The starting design was a 78-residue helical minibinder directed against an SRPBCC family protein from a Thermoleophilia bacterium.

Target sequence: MAHTGTSTIDIDATCEDLMAIVCDLESYPEWVSDVKQVEIHESDAEGRPLSSTMTVDVTIREVTYTLDYSYEGDERMSWKSRPGGDVKHIEGSYTFEINDDGGTTVTYDLAIDPGFPVPGFLLKRAAKHIAAAALDGLKARAEED

Starting design: SPAEEAMMRIMEESVEIGEEVPGNPELMQQLAEFVLAVLEARFGEEFPEVVAALRAALRRGPEEFIEALREYLRRRRQ

The two are predicted to dock like this:
């Protein structure tokens, strides 16, 4: 069973600063909930990751999967999983929009198809917790100085 | 032990989830079956007595399964 969800937060930081934080994948174990390890495989000419393999400890199981990344300036970072990982499909994005207060509204989109039996209400709950942790973690890191 | 601590974290989250769906036996059954399968796969060799007790509790019902998790956690916290 697949899940799709969207969550939004306002952060007192510029889109450029937020993009720099989310592109620093090797630091994710420090602030993204349950990310254990990241290996970057390719980066573009600007140094932004194009692909990485992540190991993530979800509530019940540790999963490993490889993501390909795409960018729209400083406004959007999106990712899509390759076949063959521990989950059937992961797709998501961070979207950054300047808000009226001089900060940024961040939208986090996540779609997950685990490819193994998970009760639908548990998948929904897990996806909401992942999105909340990612957004709250980004806010804390962006606003900590 | 690290293995027991990992098992207990799964149990703690499972109890928390069970408190979110009280009075819904279909969701409680789905939760209990899923959690038992995970605990058996990850800890069945190291903690066979725990898994056996949990399986027996689930045969009596999903609420009994969740209560067995609470009892295990309670005994380990004391």
């Amino acid at each position: 069973m697949a899940h799709t969800g969207t969550s939004t937060i306002d952060i007192d930081a510029t889109c450029e600063d937020l993009m720099a934080i989310v592109c620093d994948l090797e630091s994710y174990p420090e602030w993204v909930s349950d990310v254990k390890q990241v290996e970057i495989h390719e980066s573009d000419a600007e140094g932004r990751p194009l692909s990485s393999t992540m190991t993530v400890d979800v509530t019940i199981r540790e999963v490993t999967y490889t993501l390909d990344y795409s960018y729209e300036g400083d406004e959007r970072m999106s990712w899509k999983s390759r076949p063959g990982g521990d989950v059937k499909h992961i797709e998501g994005s961070y979207t950054f929009e300047i808000n009226d207060d001089g900060g940024t509204t961040v939208t986090y989109d996540l779609a997950i198809d685990p490819g193994f039996p998970v009760p639908g209400f548990l998948l929904k709950r897990a996806a909401k917790h992942i999105a909340a942790a990612a957004l709250d973690g980004l806010k804390a890191r962006a606003e900590e100085d | 032990s690290p293995a027991e601590e990992a098992m207990m974290r799964i149990m703690e989250e499972s109890v928390e989830i069970g408190e979110e769906v009280p009075g819904n036996p279909e969701l409680m059954q789905q939760l209990a079956e899923f959690v038992l399968a995970v605990l058996e796969a990850r800890f069945g060799e190291e903690f066979p007595e725990v898994v056996a007790a949990l399986r027996a509790a689930l045969r009596r019902g999903p609420e009994e399964f969740i209560e067995a998790l609470r009892e295990y956690l309670r005994r380990r916290r004391q």

The binder rested on the target through its first two helices. From helix 1, E13, E16 and E20 formed salt bridges with the target's R125, while I17 lay against its L122 and R125. From helix 2, L27, Q30, L31, F34 and V38 covered a largely nonpolar surface, made up of the target's helical F121 and L122 and its loop residues I60, V118 and P119.

All structures and effects described here were computed, not measured by experiment. Each mutant was built from, and compared with, the best design so far, called the parent.

The first mutant combined I17F with F34M. I17 had touched the target's L122 and R125, and F34 its I60, V118, P119 and L122. Adding the pair was predicted to make binding much weaker. No reliable pose emerged. A bulky ring may have crowded position 17, or methionine may have filled the space at 34 poorly.

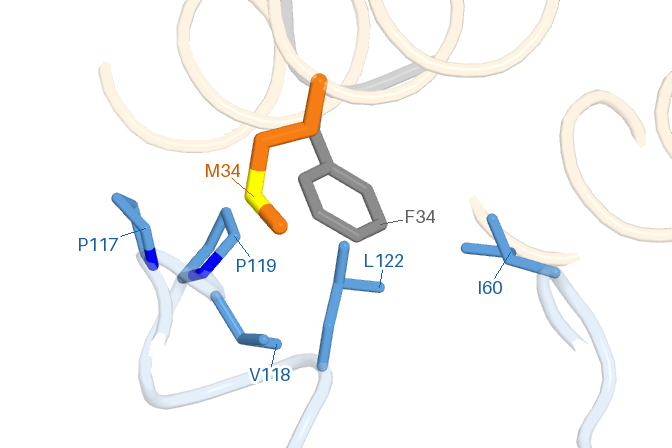
F34M, laid onto the parent's pose, near the target's I60, V118, P119 and L122, with the old side chain gray, the new one orange and target residues blue. In every panel, a dashed line is a polar contact in that particular model; the text counts only contacts that most of the models share.

I17A shortened the side chain facing the target's L122 and R125, while L27E put a charge on the helix 2 residue lying against its F121. The expected effect on affinity was detrimental. A17 only grazed its partners, although E27 still met F121. Both mutations removed hydrophobic surface, so either could have been responsible.

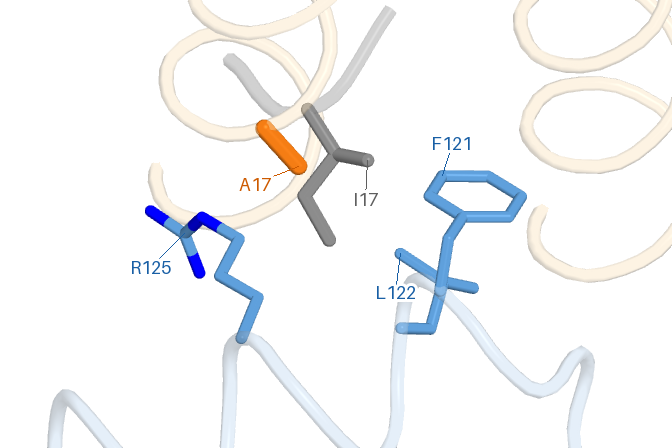
I17A beside the target's F121, L122 and R125.

I17S placed a small polar residue at the same contact with L122 and R125. It came with A52S in helix 3, where alanine had no regular target partner. Together they appeared strongly unfavorable to modelled binding, and the complex could not be placed with confidence. Loss of the isoleucine's packing was the likelier cause, though it was not isolated.

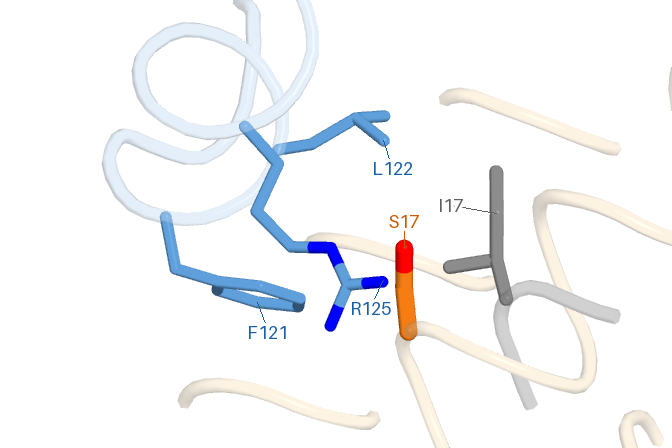
I17S with the target's F121, L122 and R125.

E20Q neutralized a glutamate paired with the target's R125, and L27I moved the branch point of the side chain touching its F121. Binding was predicted to weaken. Q20 hydrogen-bonded to R125 and I27 still met F121, but the binder's E13 also lost its salt bridge to R125. New contacts, from E13 to the target's I60 and from L31 to its F121, apparently did not compensate.

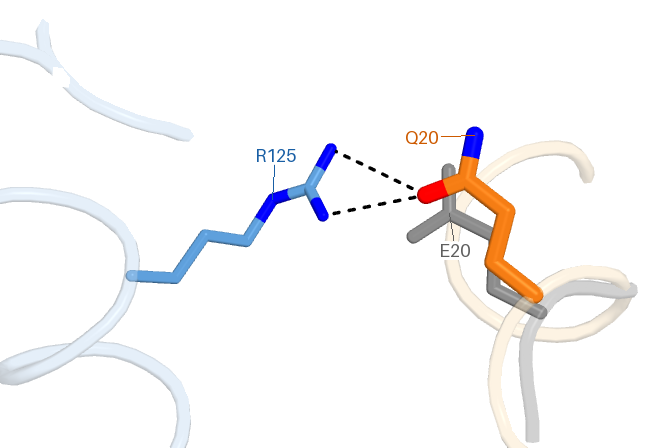
E20Q and the target's R125, with the parent laid onto the mutant's pose.

Q30R altered the helix 2 glutamine resting on the target's P119. Its computed effect on affinity was detrimental. No dependable pose was found, so the explanation remained tentative, but a long, charged side chain may have suited this nonpolar loop poorly.

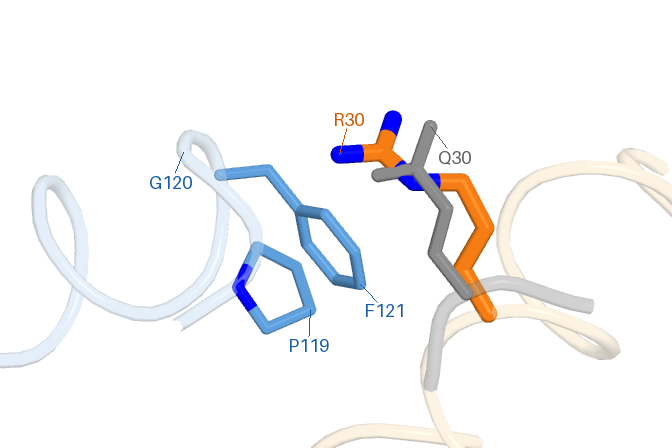
Q30R near the target's P119, G120 and F121.

E13D and E16Y changed two helix 1 glutamates. Both had paired with the target's R125, and E13 had also packed against and hydrogen-bonded to its T59. The mutations seemed inconsequential for predicted binding. D13 kept only the packing on T59, Y16 scarcely reached R125, and the binder's I17 gained a contact with T59. These two salt bridges were probably dispensable, and the parent was retained.

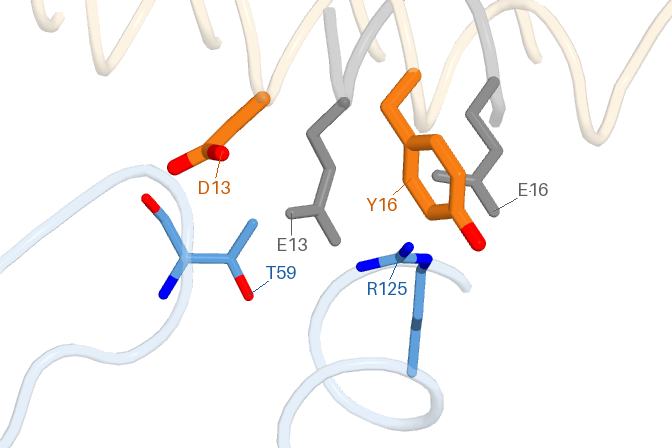
E13D and E16Y with the target's T59 and R125.

M8A in helix 1 and A41E in helix 2 changed residues that had no lasting contact with the target. Adding them was expected to make binding tighter. A8 stayed out of the interface, and E41 just brushed the target's R61. Attraction between those opposite charges may have helped, but so faint a contact could not establish the cause. This mutant became the parent.

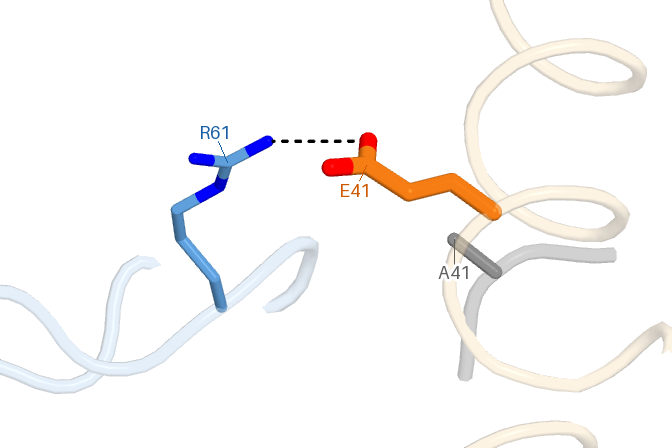
A41E beside the target's R61.

L27Q replaced the leucine against the target's F121, and R42Y replaced a helix 2 arginine that, in this parent, hydrogen-bonded to the backbone of its I60. The predicted effect on affinity was severely detrimental. The mutant had no convincing pose. It may have suffered from losing a hydrophobic contact, a backbone hydrogen bond, or both.

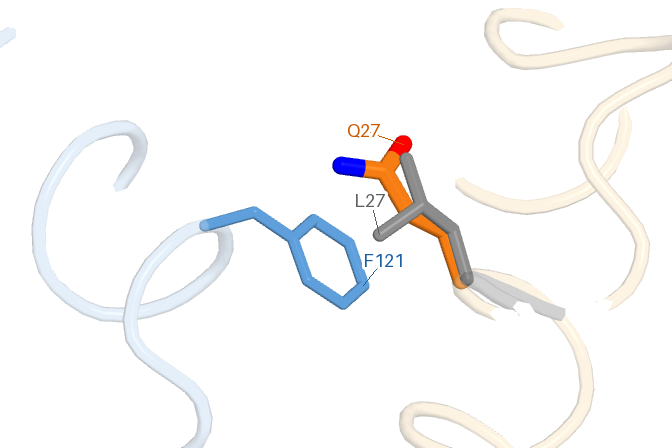
L27Q, laid onto the parent's pose, near the target's F121.

E20Y exchanged the glutamate that packed against and paired with the target's R125 for an aromatic residue. On its own, it appeared highly unfavorable to computed binding, and no trustworthy pose remained. Tyrosine at position 16 had been tolerated in an earlier mutant, which suggested that the acids around R125 were not equivalent and that E20 mattered more.

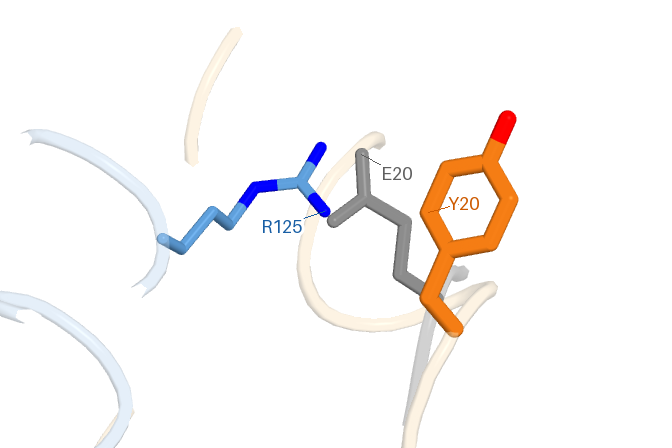
E20Y and the target's R125.

I10M and E16A both lay in helix 1. In the parent, I10 packed against the target's T59 and I60, whereas E16 hardly reached its R125. Adding them was predicted to leave binding about the same. M10 kept the contact with I60, and A16 had no regular partner. A flexible hydrophobic chain seemed an adequate substitute at position 10, but neither mutation was carried forward.

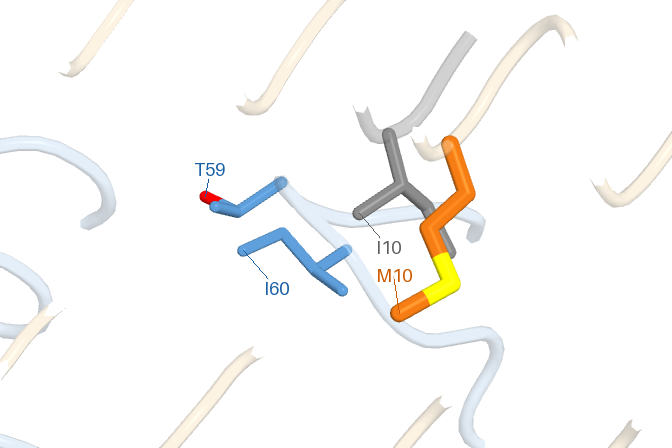
I10M beside the target's T59 and I60.

P22R changed a proline in the loop after helix 1, which had no stable contact with the target. The expected effect on affinity was beneficial. R22 made no such contact either, although the binder's E13 regained a hydrogen bond to the target's T59. The contacts did not really explain the gain; replacing the rigid proline may have let the helices settle differently. P22R joined the parent.

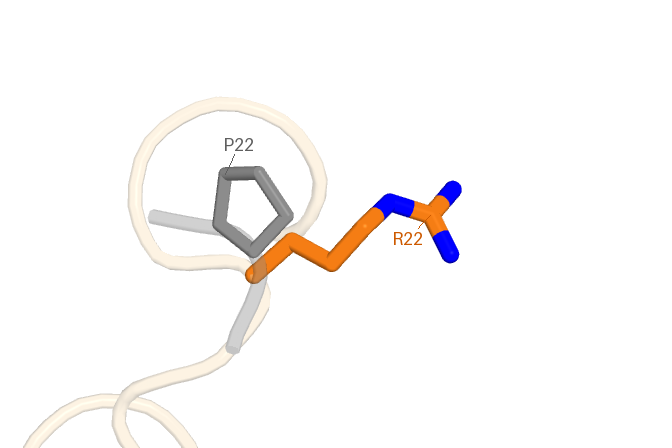
P22R, with no target residue close enough to be drawn.

V21I, at the end of helix 1, was combined with L27E. Both original residues lay against the target's F121. The combination seemed unfavorable to modelled binding. Both new side chains still reached F121, and the binder's I17 and V35 gained contacts with the target's I60, but its I10 and E13 lost interactions with T59. Placing a charge against the aromatic ring was a plausible cost.

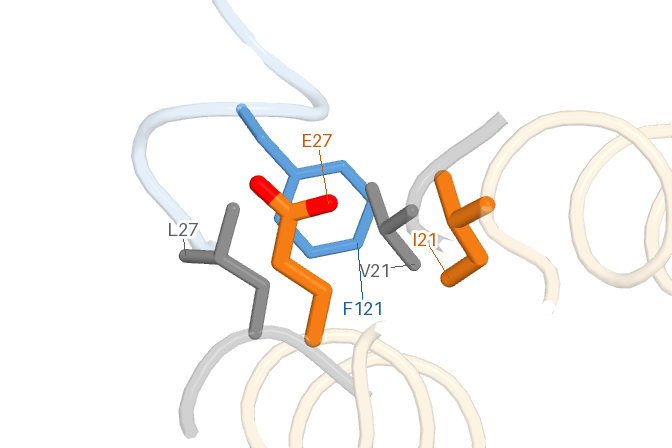
V21I and L27E around the target's F121.

R9T removed a helix 1 arginine that paired with D57 on a target strand, and E20D shortened the acid facing the target's R125. Adding both was predicted to make binding weaker. T9 had no consistent partner, and D20 kept the salt bridge without the packing. The binder's R42 also lost its backbone hydrogen bond. Lost charge pairing at 9 and shorter reach at 20 could each have contributed.

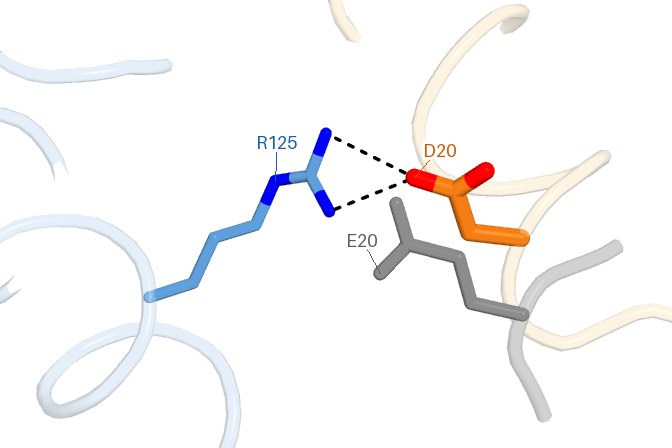
E20D with the target's R125.

L27E was then examined alone, again replacing the leucine on the target's F121. Its computed effect on affinity was detrimental. E27 still lay against the ring, while a salt bridge present in the parent, between the binder's E41 and the target's R61, disappeared. Touching F121 was evidently not enough, probably because a carboxylate gives up favorable hydration beside a nonpolar surface.

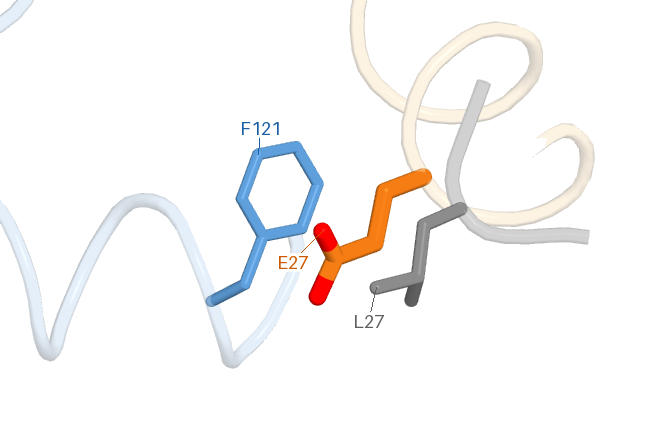
L27E against the target's F121.

V21I alone added a methylene group to the other residue in that pair, also in contact with the target's F121. It seemed inconsequential for predicted binding. I21 preserved the contact, suggesting that either branched hydrophobic residue would serve and that L27E accounted for the earlier double mutant's decline. The parent kept valine.

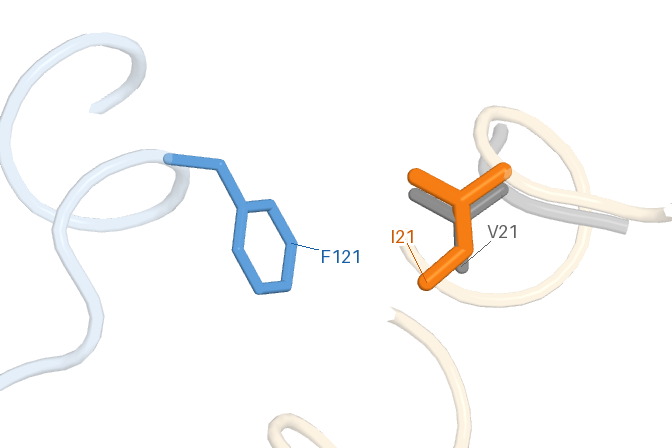
V21I against the target's F121.

I17T and L31M altered two residues that packed on the target's L122, with I17 also touching its R125. Adding them was expected to weaken binding. M31 reached both F121 and L122, but T17 only skimmed F121, L122 and R125. As with alanine, a smaller residue at 17 probably left the site underfilled, although a cost from methionine could not be excluded.

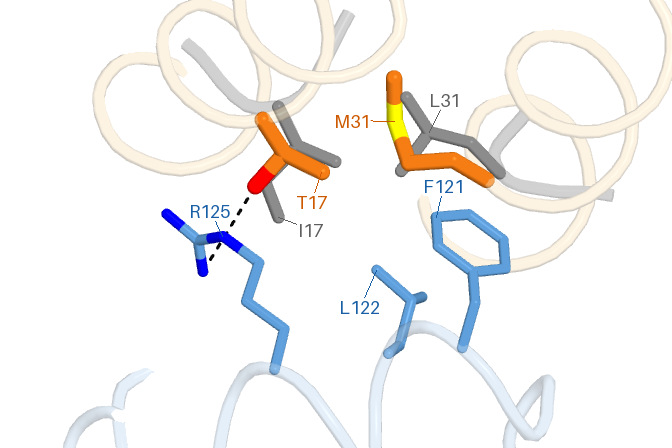
I17T and L31M with the target's F121, L122 and R125.

I10F enlarged the residue against the target's T59 and I60, and E20K reversed the charge paired with its R125. The predicted effect on affinity was strongly detrimental. F10 retained only I60, much as the tolerated methionine had, while K20 brought a positive charge close to R125. Repulsion was the likelier explanation, though the ring may have added to the damage.

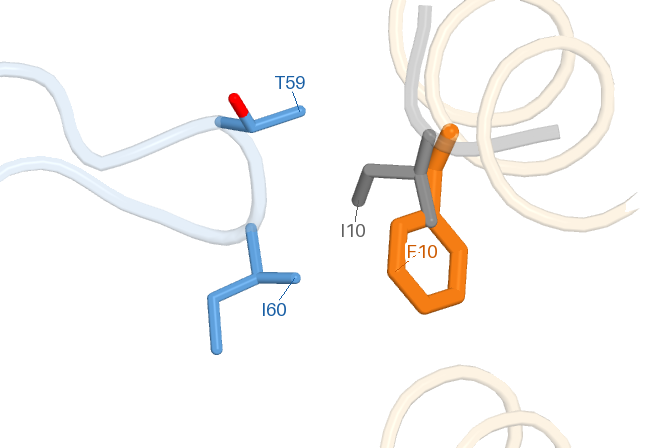
I10F beside the target's T59 and I60.

R42L replaced the arginine that packed on the target's I60 and hydrogen-bonded to its backbone. It appeared unfavorable to computed binding. L42 kept the packing, but its side chain could donate no hydrogen bond, and the binder's R9 lost its salt bridge to the target's D57. Arginine probably helped to hold this edge of the interface in place.

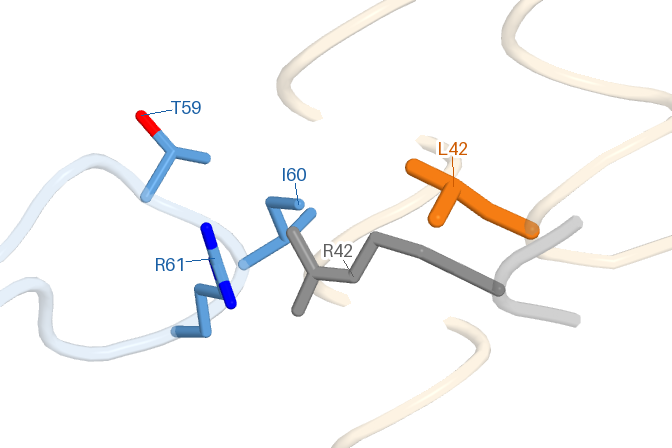
R42L near the target's T59, I60 and R61.

E13A removed the glutamate that hydrogen-bonded to and packed on the target's T59 and paired with its R125. It came with V50T, at a helix 3 position without a regular target contact. Adding them was predicted to make binding tighter. A13 only grazed T59, T50 remained outside the interface, and the E41 salt bridge to the target's R61 was lost. The contacts did not account for the improvement, which could not be assigned to either mutation. Both were kept.

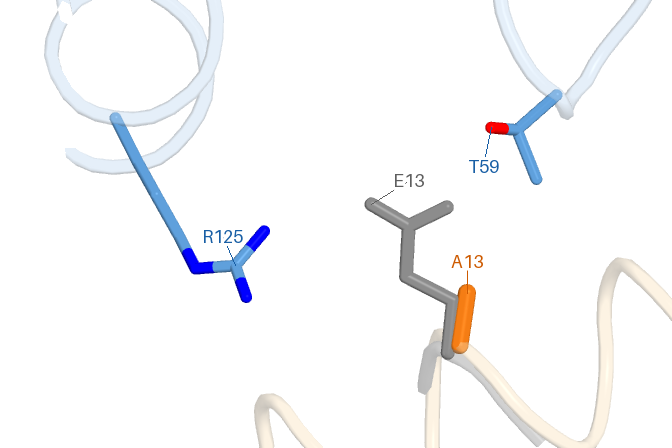
E13A with the target's T59 and R125.

The best design overall thus carried M8A, E13A, P22R, A41E and V50T. Its interface was modelled with confidence, and its predicted binding was far better than that of the starting design.

Final design: SPAEEAMARIMEASVEIGEEVRGNPELMQQLAEFVLAVLEERFGEEFPETVAALRAALRRGPEEFIEALREYLRRRRQ

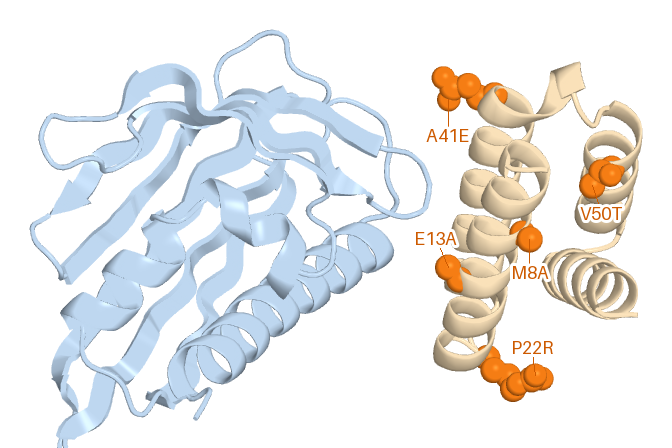
The whole final complex, with the target pale blue, the binder pale orange and the side chains that differ from the start as orange spheres.

For this target, the predictions favored a hydrophobic center bordered by a few well-placed charges. On the binder, I17 and L31 covered the target's L122, V21 and L27 met its F121, I10 and V38 met its I60, and F34 spanned I60, V118, P119 and L122. Conservative hydrophobic changes were tolerated at 10 and 21, whereas every mutant that altered I17 or L27 fared worse, though usually alongside another mutation.

At the border, the predictions favored glutamate at 20 for the target's R125, arginine at 42 for its I60 backbone and, less certainly, arginine at 9 for its D57. Glutamine was preferred to arginine at 30, over P119, and the acids at 13 and 16 were dispensable. The changes to avoid were a charge against F121, an aromatic or positive residue at 20 and, probably, a small or polar residue at 17. The predicted gains came from mutations at the margins of the interface or outside it, with the hydrophobic center left intact.